Designing a minibinder for a bacterial SRPBCC family protein

The starting design is a 64-residue minibinder with three helices, set against a bacterial protein of the SRPBCC family. All the structures and binding effects described here come from computation, and none has been measured.

Target sequence: MTTYSSKPVDVAMPASTVFDRISSLDTFQERINQLPEEVKAKIGSVTFTEDTIVINAAPMGDMTLRVTERVPAKRLALTAENAPVPIVLSVNLNEKDADTTEVITSIDVEMPAMLRPMVGPKLQEAAEKFGDMIKNLAFVK

Starting design: MNKEEIKKEIKDFEKSLDEDDFEKAKEAFDELIKELDNSEDEDEVFEQFYLIMFIFFLKFILNL

Co-folded model of the target and the binder:
């Protein structure tokens, strides 16, 4: 299992607030429902429940990310089900003070070593973008 | 966040997508840019951009 992690990003919220906002996956479904119809048509089938994200990832079909770790104010992890290789997405929180949380996001992938030189840089870039996305999604109420 | 900053992030993000997802993402982002020009609540539209980016990010990760 190879880990690709973001640089730390600071969010101006307590860690419990960040955690509560990112761990309640079903609240993101309401935001999806509010998207313009033209936009919904382009993103394809996606459903957020309390513990899962089901997304059509053609050509693979519908794939499920399931919450497998929930450590309040510290860690959220989602594991891909039926993926061709093991994949874990995680968000790690470290409260720097009462009003600021350090966020580090990670992508854990088990892939054949011969593919790592080709895919590794893409995954590192993806891990950085994951961190930026979580920072901005934490402000979604 | 302002309109020019989000456009730059969109361009950088789109480069990481495969050809099919690039087309779909670009069309979705182009629609949201129109909404941004007409919206009274730009923060809400910015949140929508990040949600869409996250959805396409998941598609990318799951298709490795």
């Amino acid at each position: 299992m190879t880990t690709y992690s973001s640089k730390p990003v600071d969010v101006a919220m307590p860690a419990s607030t960040v955690f509560d906002r990112i761990s309640s996956l079903d609240t993101f479904q309401e935001r999806i429902n509010q998207l313009p119809e033209e936009v919904k048509a382009k993103i394809g089938s996606v459903t957020f429940t309390e513990d899962t994200i089901v997304i059509n990832a053609a050509p693979m079909g519908d794939m499920t990310l399931r919450v497998t770790e929930r450590v309040p104010a510290k860690r959220l992890a989602l594991t891909a089900e039926n993926a061709p290789v093991p994949i874990v997405l995680s968000v790690n929180l470290n409260e720097k003070d009462a009003d600021t949380t350090e966020v580090i996001t990670s992508i854990d992938v088990e892939m054949p070593a011969m593919l790592r030189p080709m895919v590794g840089p893409k995954l590192q870039e993806a891990a950085e973008k994951f961190g930026d996305m979580i920072k901005n999604l934490a402000f979604v109420k | 966040m302002n309109k020019e900053e989000i456009k730059k992030e969109i361009k950088d993000f789109e480069k990481s997508l495969d050809e099919d997802d690039f087309e779909k993402a670009k069309e979705a982002f182009d629609e949201l840019i129109k909404e941004l020009d007409n919206s009274e609540d730009e923060d809400e539209v910015f949140e929508q951009f990040y949600l869409i980016m996250f959805i396409f990010f998941l598609k990318f990760i799951l298709n490795l």

The binder's third helix makes most of the interface, laying a run of largely hydrophobic side chains among the target's helices and strands. Its second helix lies along the target's Pro36 to Lys42, and its first reaches the target's Met133. Each mutant below changes one binder residue and is compared with the working design, the best one up to that point.

1. Q: What does K59I, in the third helix, do to the starting design?
A: Predicted binding stays about the same, and the mutation is not kept. The binder's Lys59 hydrogen bonds to the target's backbone at Ile43 and Asn56 and rests against the target's Ile55. Isoleucine keeps only the nonpolar contact. A new salt bridge elsewhere, from the binder's Asp21 to the target's Lys122, may help offset the loss.

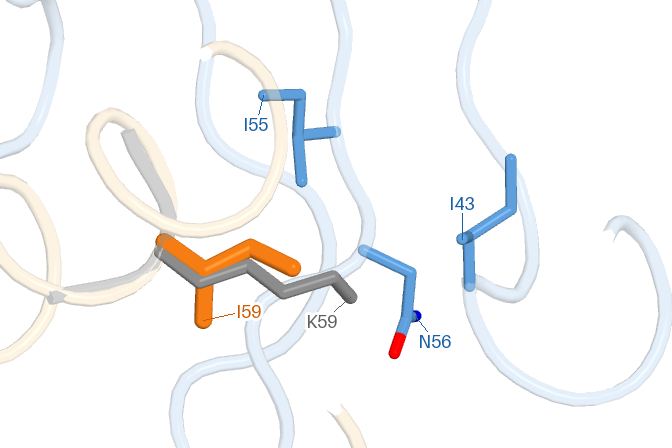
K59I beside the target's Ile43, Ile55 and Asn56, with the old side chain in gray, the new one in orange and target residues in blue, as in all the close-ups. Here and below, any dashes link polar atoms that lie close in one sampled model; the text goes by what most predictions agree on, which may be fewer bonds.

2. Q: How does K59M fare at the same position?
A: This mutant is a poorer predicted binder, so lysine stays. Methionine is similarly long and flexible and still touches the target's Ile55, but it has no amino group to offer the backbone. Isoleucine gave up the same hydrogen bonds without a net penalty, so their loss cannot be the whole explanation.

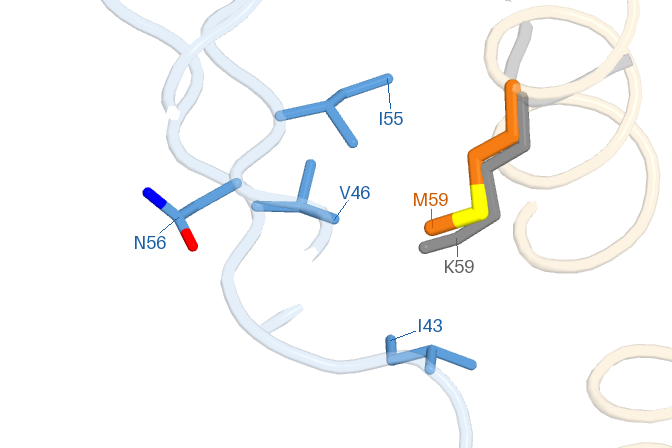
K59M with the target's Ile43, Val46, Ile55 and Asn56.

3. Q: What happens with E27L, in the second helix?
A: The prediction hardly moves, and the working design is unchanged. The binder's Glu27 lies against the target's Lys42 and forms a salt bridge with it. Leucine keeps the contact without the charge pairing, which suggests that nonpolar contact with the lysine can stand in for the bridge.

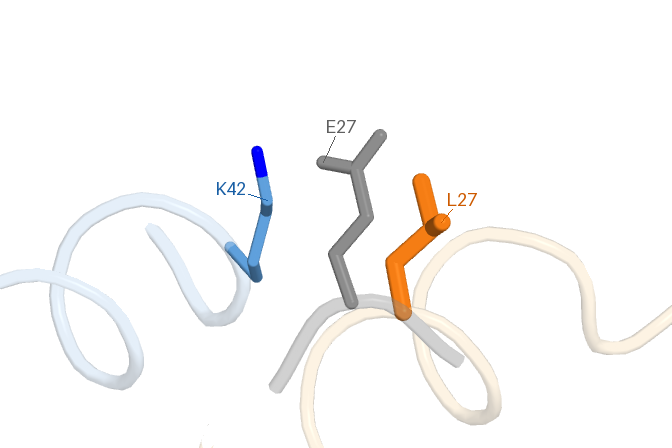
E27L next to the target's Lys42.

4. Q: What is the effect of a larger ring in the third helix, F57W?
A: The mutant comes out level in the prediction and is not adopted. The binder's Phe57 sits among the target's Ile107, Ala126, Phe130 and Met133. Tryptophan keeps these, reaches the target's Leu89 and hydrogen bonds to the backbone of Ala126. However, the binder's Tyr50, Phe54 and Ile61 each lose contact, so the gains and losses may cancel.

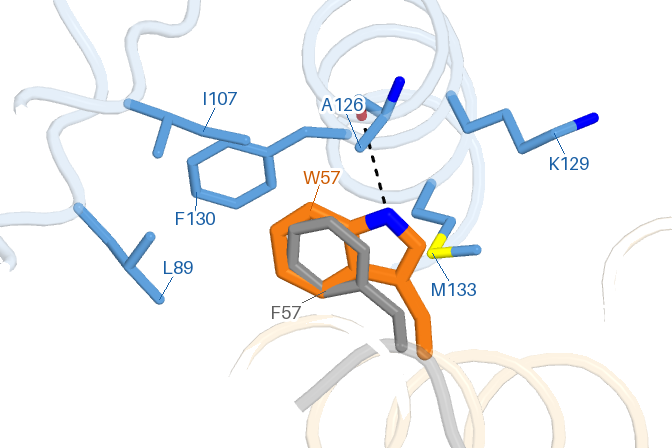
F57W among the target's Leu89, Ile107, Ala126, Lys129, Phe130 and Met133.

5. Q: How does L51F, also in the third helix, compare?
A: The modelled interaction gets weaker, and leucine is retained. The binder's Leu51 touches the target's Phe28, Arg31 and Ile32, and phenylalanine adds the target's Phe48 and Leu137. Yet the binder's Phe54 loses that same Phe48, and its Tyr50 loses Leu137. The ring seems to crowd its neighbours away from surface they already covered.

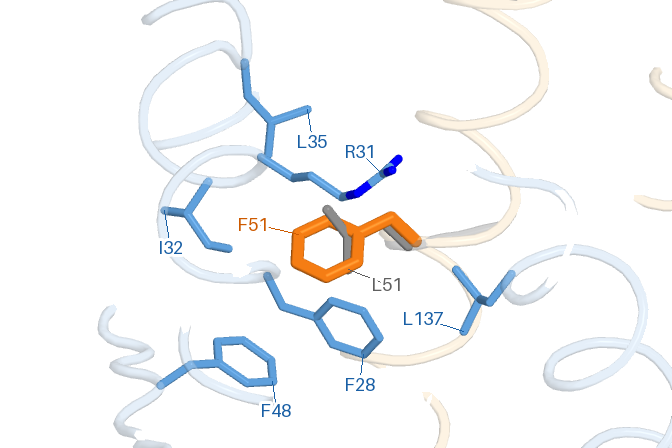
L51F with the target's Phe28, Arg31, Ile32, Leu35, Phe48 and Leu137.

6. Q: What comes of K59W?
A: It is expected to be a weaker binder and is set aside. The lysine's hydrogen bonds to the target's backbone disappear, and the tryptophan only grazes the target's Ile55 and Asn56. The broad, rigid ring appears to find little to rest on where the slender lysine fits.

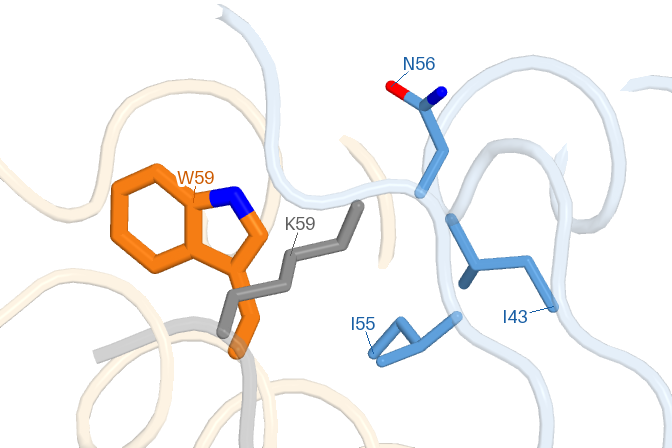
K59W near the target's Ile43, Ile55 and Asn56.

7. Q: What does E31I do in the second helix?
A: It comes out ahead in the prediction and becomes the working design. The binder's Glu31 touches the target's Val39 but sits close to the target's Glu38, another negative charge. Isoleucine nestles against both. The likely benefit is that it removes a repulsion while giving the valine a nonpolar partner.

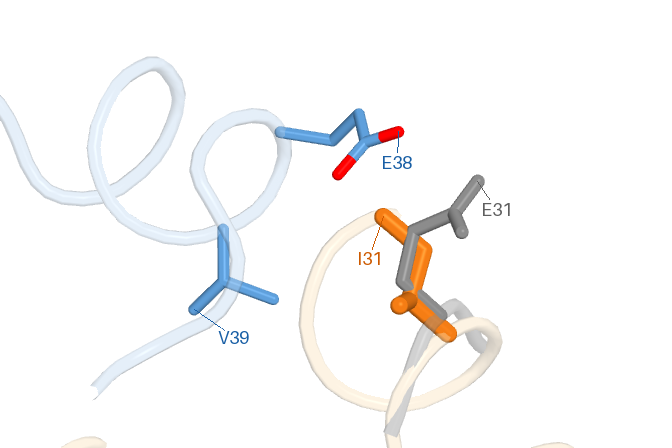
E31I beside the target's Glu38 and Val39.

8. Q: With Ile31 in the binder, what does D43E do?
A: Modelled binding is essentially unchanged, so aspartate stays. Position 43 lies early in the binder's third helix, and neither residue makes a lasting contact with the target. Lengthening the side chain while keeping its charge gives the target little to respond to.

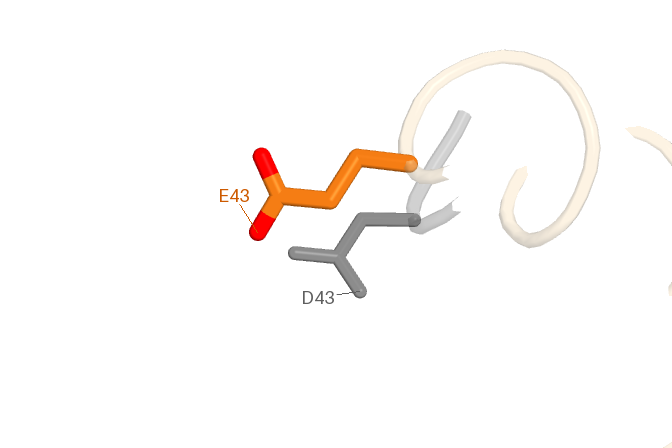
D43E, with no target residue near enough to be drawn.

9. Q: What follows from E47A, one turn along that helix?
A: The mutant is less likely to bind, by the model, and is dropped. In the working design, the binder's Glu47 touches the target's Arg31 and Val140 and forms a salt bridge with the arginine. Alanine stays in touch with both, and the binder's Glu44 takes over the bridge. The cost may come from how little space a methyl group fills here.

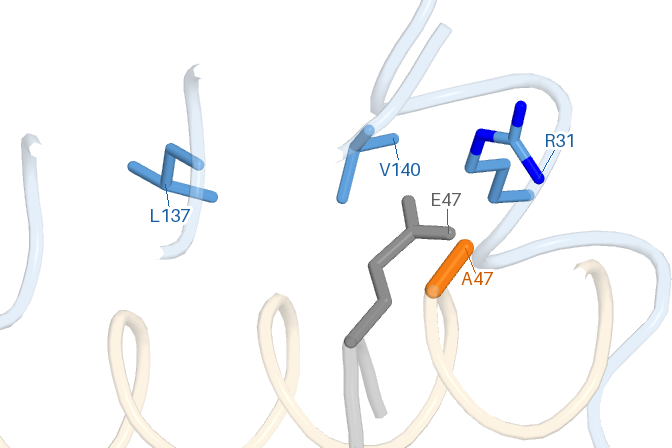
E47A with the target's Arg31, Leu137 and Val140.

10. Q: How does the design respond to F54L, in the middle of the third helix?
A: It falls behind in the prediction, so phenylalanine remains. The binder's Phe54 spans the target's Phe48, Phe130, Met133 and Leu137, whereas leucine reaches only Leu137. Leucine is also hydrophobic, so this pocket probably needs the size and flat shape of the ring.

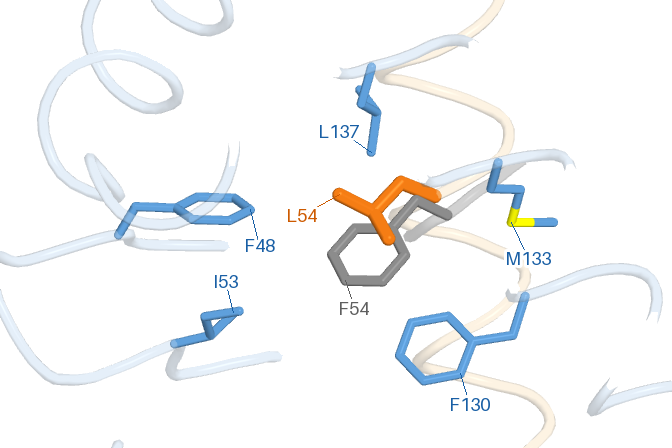
F54L among the target's Phe48, Ile53, Phe130, Met133 and Leu137.

11. Q: What about K24I, in the second helix?
A: Predicted binding weakens, and the mutation is left out. Lysine and isoleucine both lie against the target's Lys42. Elsewhere, the binder's Glu47 loses its packing against the target's Arg31, but the contacts offer no clear explanation for the result.

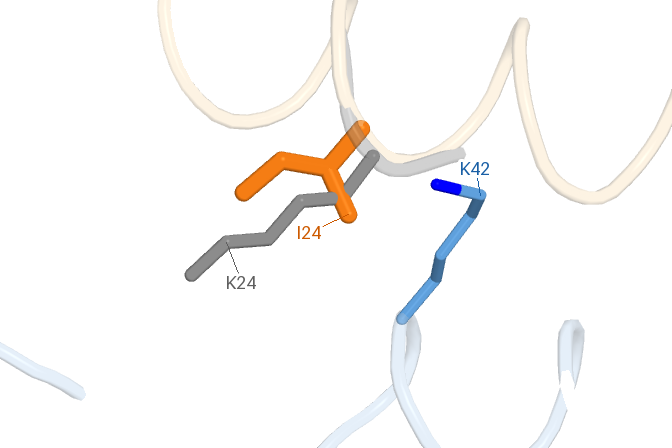
K24I next to the target's Lys42.

12. Q: How does K59L behave in the present working design?
A: This is a poorer predicted binder, and Lys59 is kept. Leucine touches the target's Ile55 and Ala57 but cannot hydrogen bond to the backbone. The binder's Asn63 also loses its contact and hydrogen bond with Ala57, so the cost may extend beyond the mutated site. Why isoleucine alone matched lysine remains unclear.

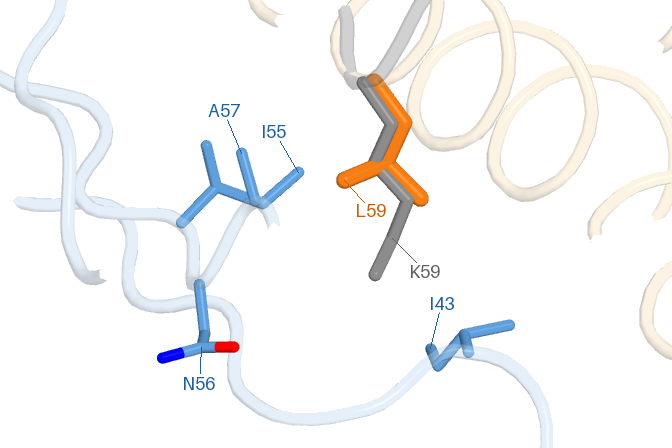
K59L with the target's Ile43, Ile55, Asn56 and Ala57.

13. Q: What does S16L do in the first helix?
A: The modelled interaction gets stronger, and S16L joins E31I in the working design. The binder's Ser16 has no consistent partner on the target. Leucine reaches the target's Glu125, Ala126 and Lys129, and the binder's Phe60 picks up the target's Lys122. The longer side chain probably extends the interface by covering the alanine and the nonpolar stems of its charged neighbours.

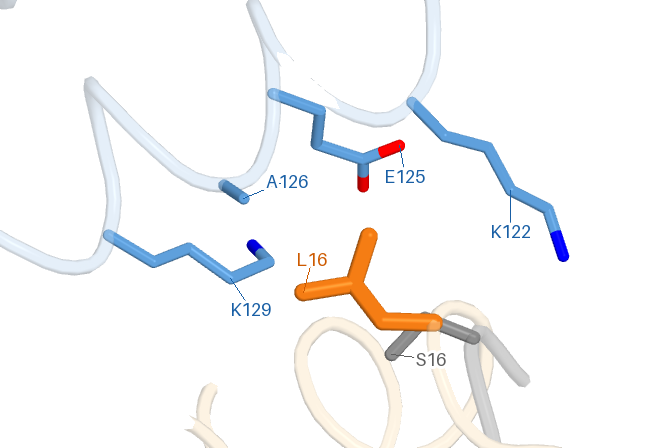
S16L facing the target's Lys122, Glu125, Ala126 and Lys129.

14. Q: What is the result of L64Q, at the binder's C-terminus?
A: The mutant is expected to bind more weakly and is not carried forward. The binder's Leu64 rests on the target's Val109 and Leu123, while glutamine merely brushes the target's Val119 and Leu123. The binder's Ile61 also loses the target's Ile87. A polar amide seems a poor match for this aliphatic patch.

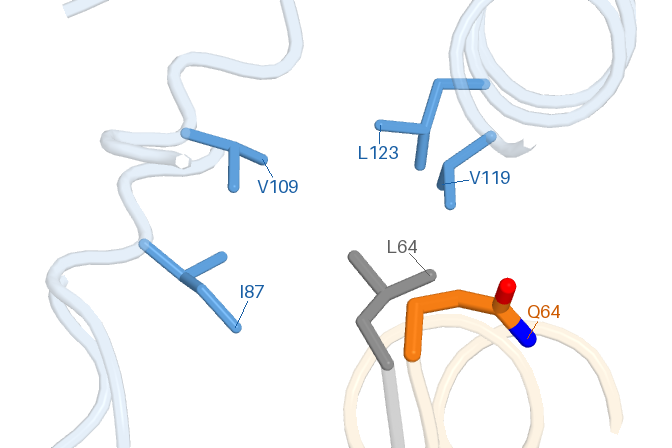
L64Q with the target's Ile87, Val109, Val119 and Leu123.

15. Q: What does tyrosine do there, in L64Y?
A: It comes out far behind in the prediction, so leucine stays. Tyrosine lies against the target's Val119 and Leu123 but gives up Val109, and the binder's Ile61 loses the target's Ile87 and Ile107. The bulky ring with its polar tip may be unable to settle where leucine does, unseating the end of the helix.

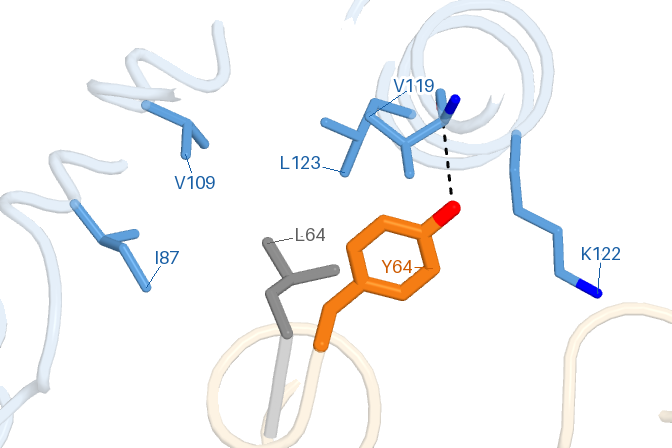
L64Y with the target's Ile87, Val109, Val119, Lys122 and Leu123.

16. Q: How does E47F fare in the third helix?
A: It is a better predicted binder, and the working design becomes S16L/E31I/E47F. Phenylalanine gives up the glutamate's salt bridge to the target's Arg31, but lies along that arginine, keeps the target's Val140 and adds its Phe28 and Leu137. The binder's Glu44 supplies the bridge instead. That also happened with alanine, so the gain probably comes from the ring filling a largely nonpolar site.

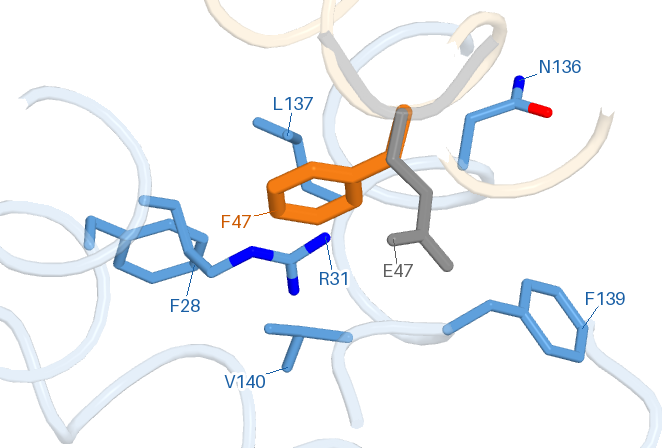
E47F among the target's Phe28, Arg31, Asn136, Leu137, Phe139 and Val140.

17. Q: What does Y50T do, a turn further along?
A: By the model, binding becomes less likely, and tyrosine is retained. Both residues touch the target's Met133, Asn136 and Leu137, so the contacts alone do not explain the drop. Threonine may cover that surface less fully, and its branched side chain is generally less suited to a helix.

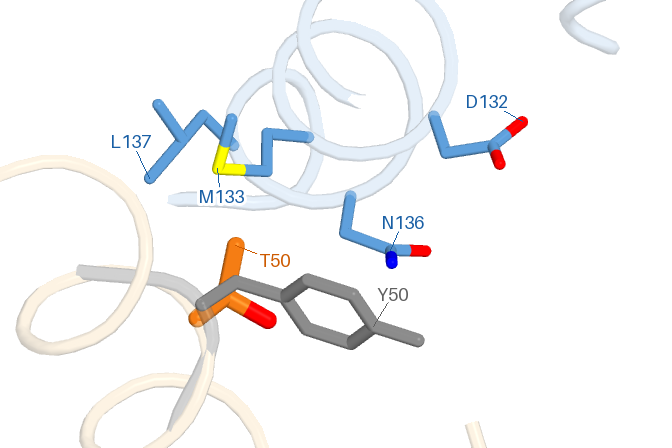
Y50T beside the target's Asp132, Met133, Asn136 and Leu137.

18. Q: How does L64H compare with the working design?
A: It is expected to be a much weaker binder and is discarded. The binder's Leu64 touches the target's Leu123, whereas histidine finds no stable partner. The binder's Ile61 loses the target's Leu89, and its Asn63 loses a hydrogen bond to the target's Ala57. As with glutamine and tyrosine, a more polar residue here appears to loosen its neighbours too.

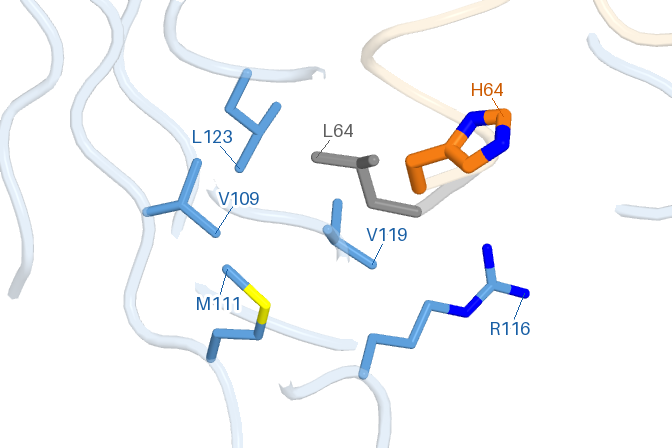
L64H with the target's Val109, Met111, Arg116, Val119 and Leu123.

19. Q: What does D43E do now that the binder carries Leu16 and Phe47?
A: Again the prediction shows no real difference, and the working design stands. Neither acidic side chain engages the target in a sustained way, even with the new ring a turn away.

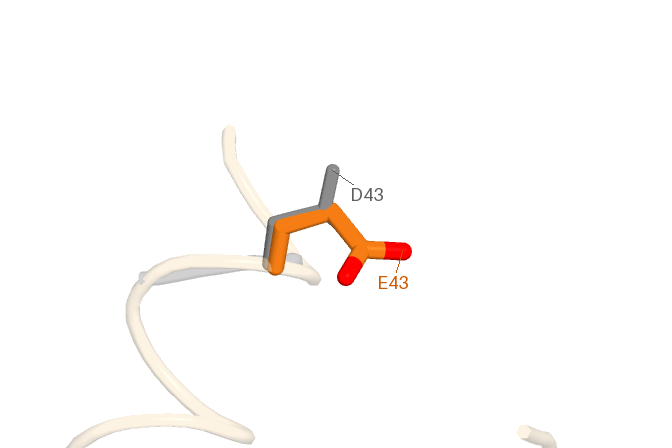
D43E in the S16L/E31I/E47F design, with no target residue close enough to show.

The best design overall is S16L/E31I/E47F. It comes out far ahead of the starting design in the prediction, and its interface is modelled with confidence.

Final design: MNKEEIKKEIKDFEKLLDEDDFEKAKEAFDILIKELDNSEDEDEVFFQFYLIMFIFFLKFILNL

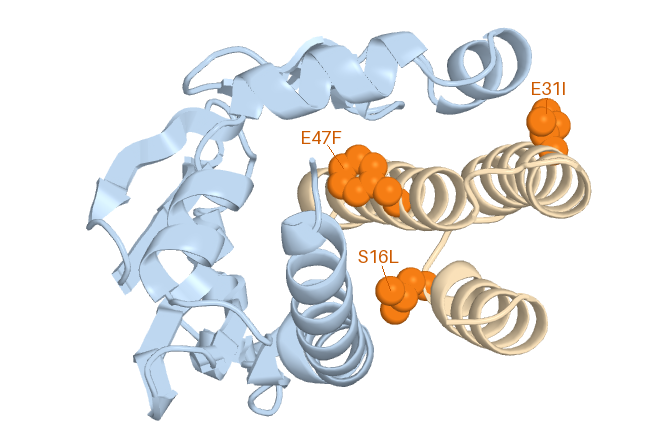
The whole final complex, with the target in pale blue, the binder in pale orange and the side chains that differ from the start as orange spheres.

For this target, the predictions favor a hydrophobic third helix with side chains sized to each site. They prefer aromatic rings at binder positions 47, 50 and 54, which together cover the target's Phe28, Phe48, Phe130, Met133, Leu137 and Val140. Position 57 accepts phenylalanine or tryptophan, while leucine does best of the residues tried at 51 and 64. Lysine at 59 bonds to the target's backbone, and only isoleucine matched it. The binder's Ile52, Ile55, Leu58, Ile61 and Leu62 also line the interface but were not varied.

On the flanking helices, the predictions favor leucine at binder position 16, facing the target's Ala126, and isoleucine at 31, facing its Glu38 and Val39. Lysine is preferred to isoleucine at 24, while the swaps tried at 27 and 43 make little difference. The changes they disfavor are a negative charge at 31, small side chains at 47, 50 or 54, a large ring at 51 or 59 and, most of all, a polar ring in place of Leu64.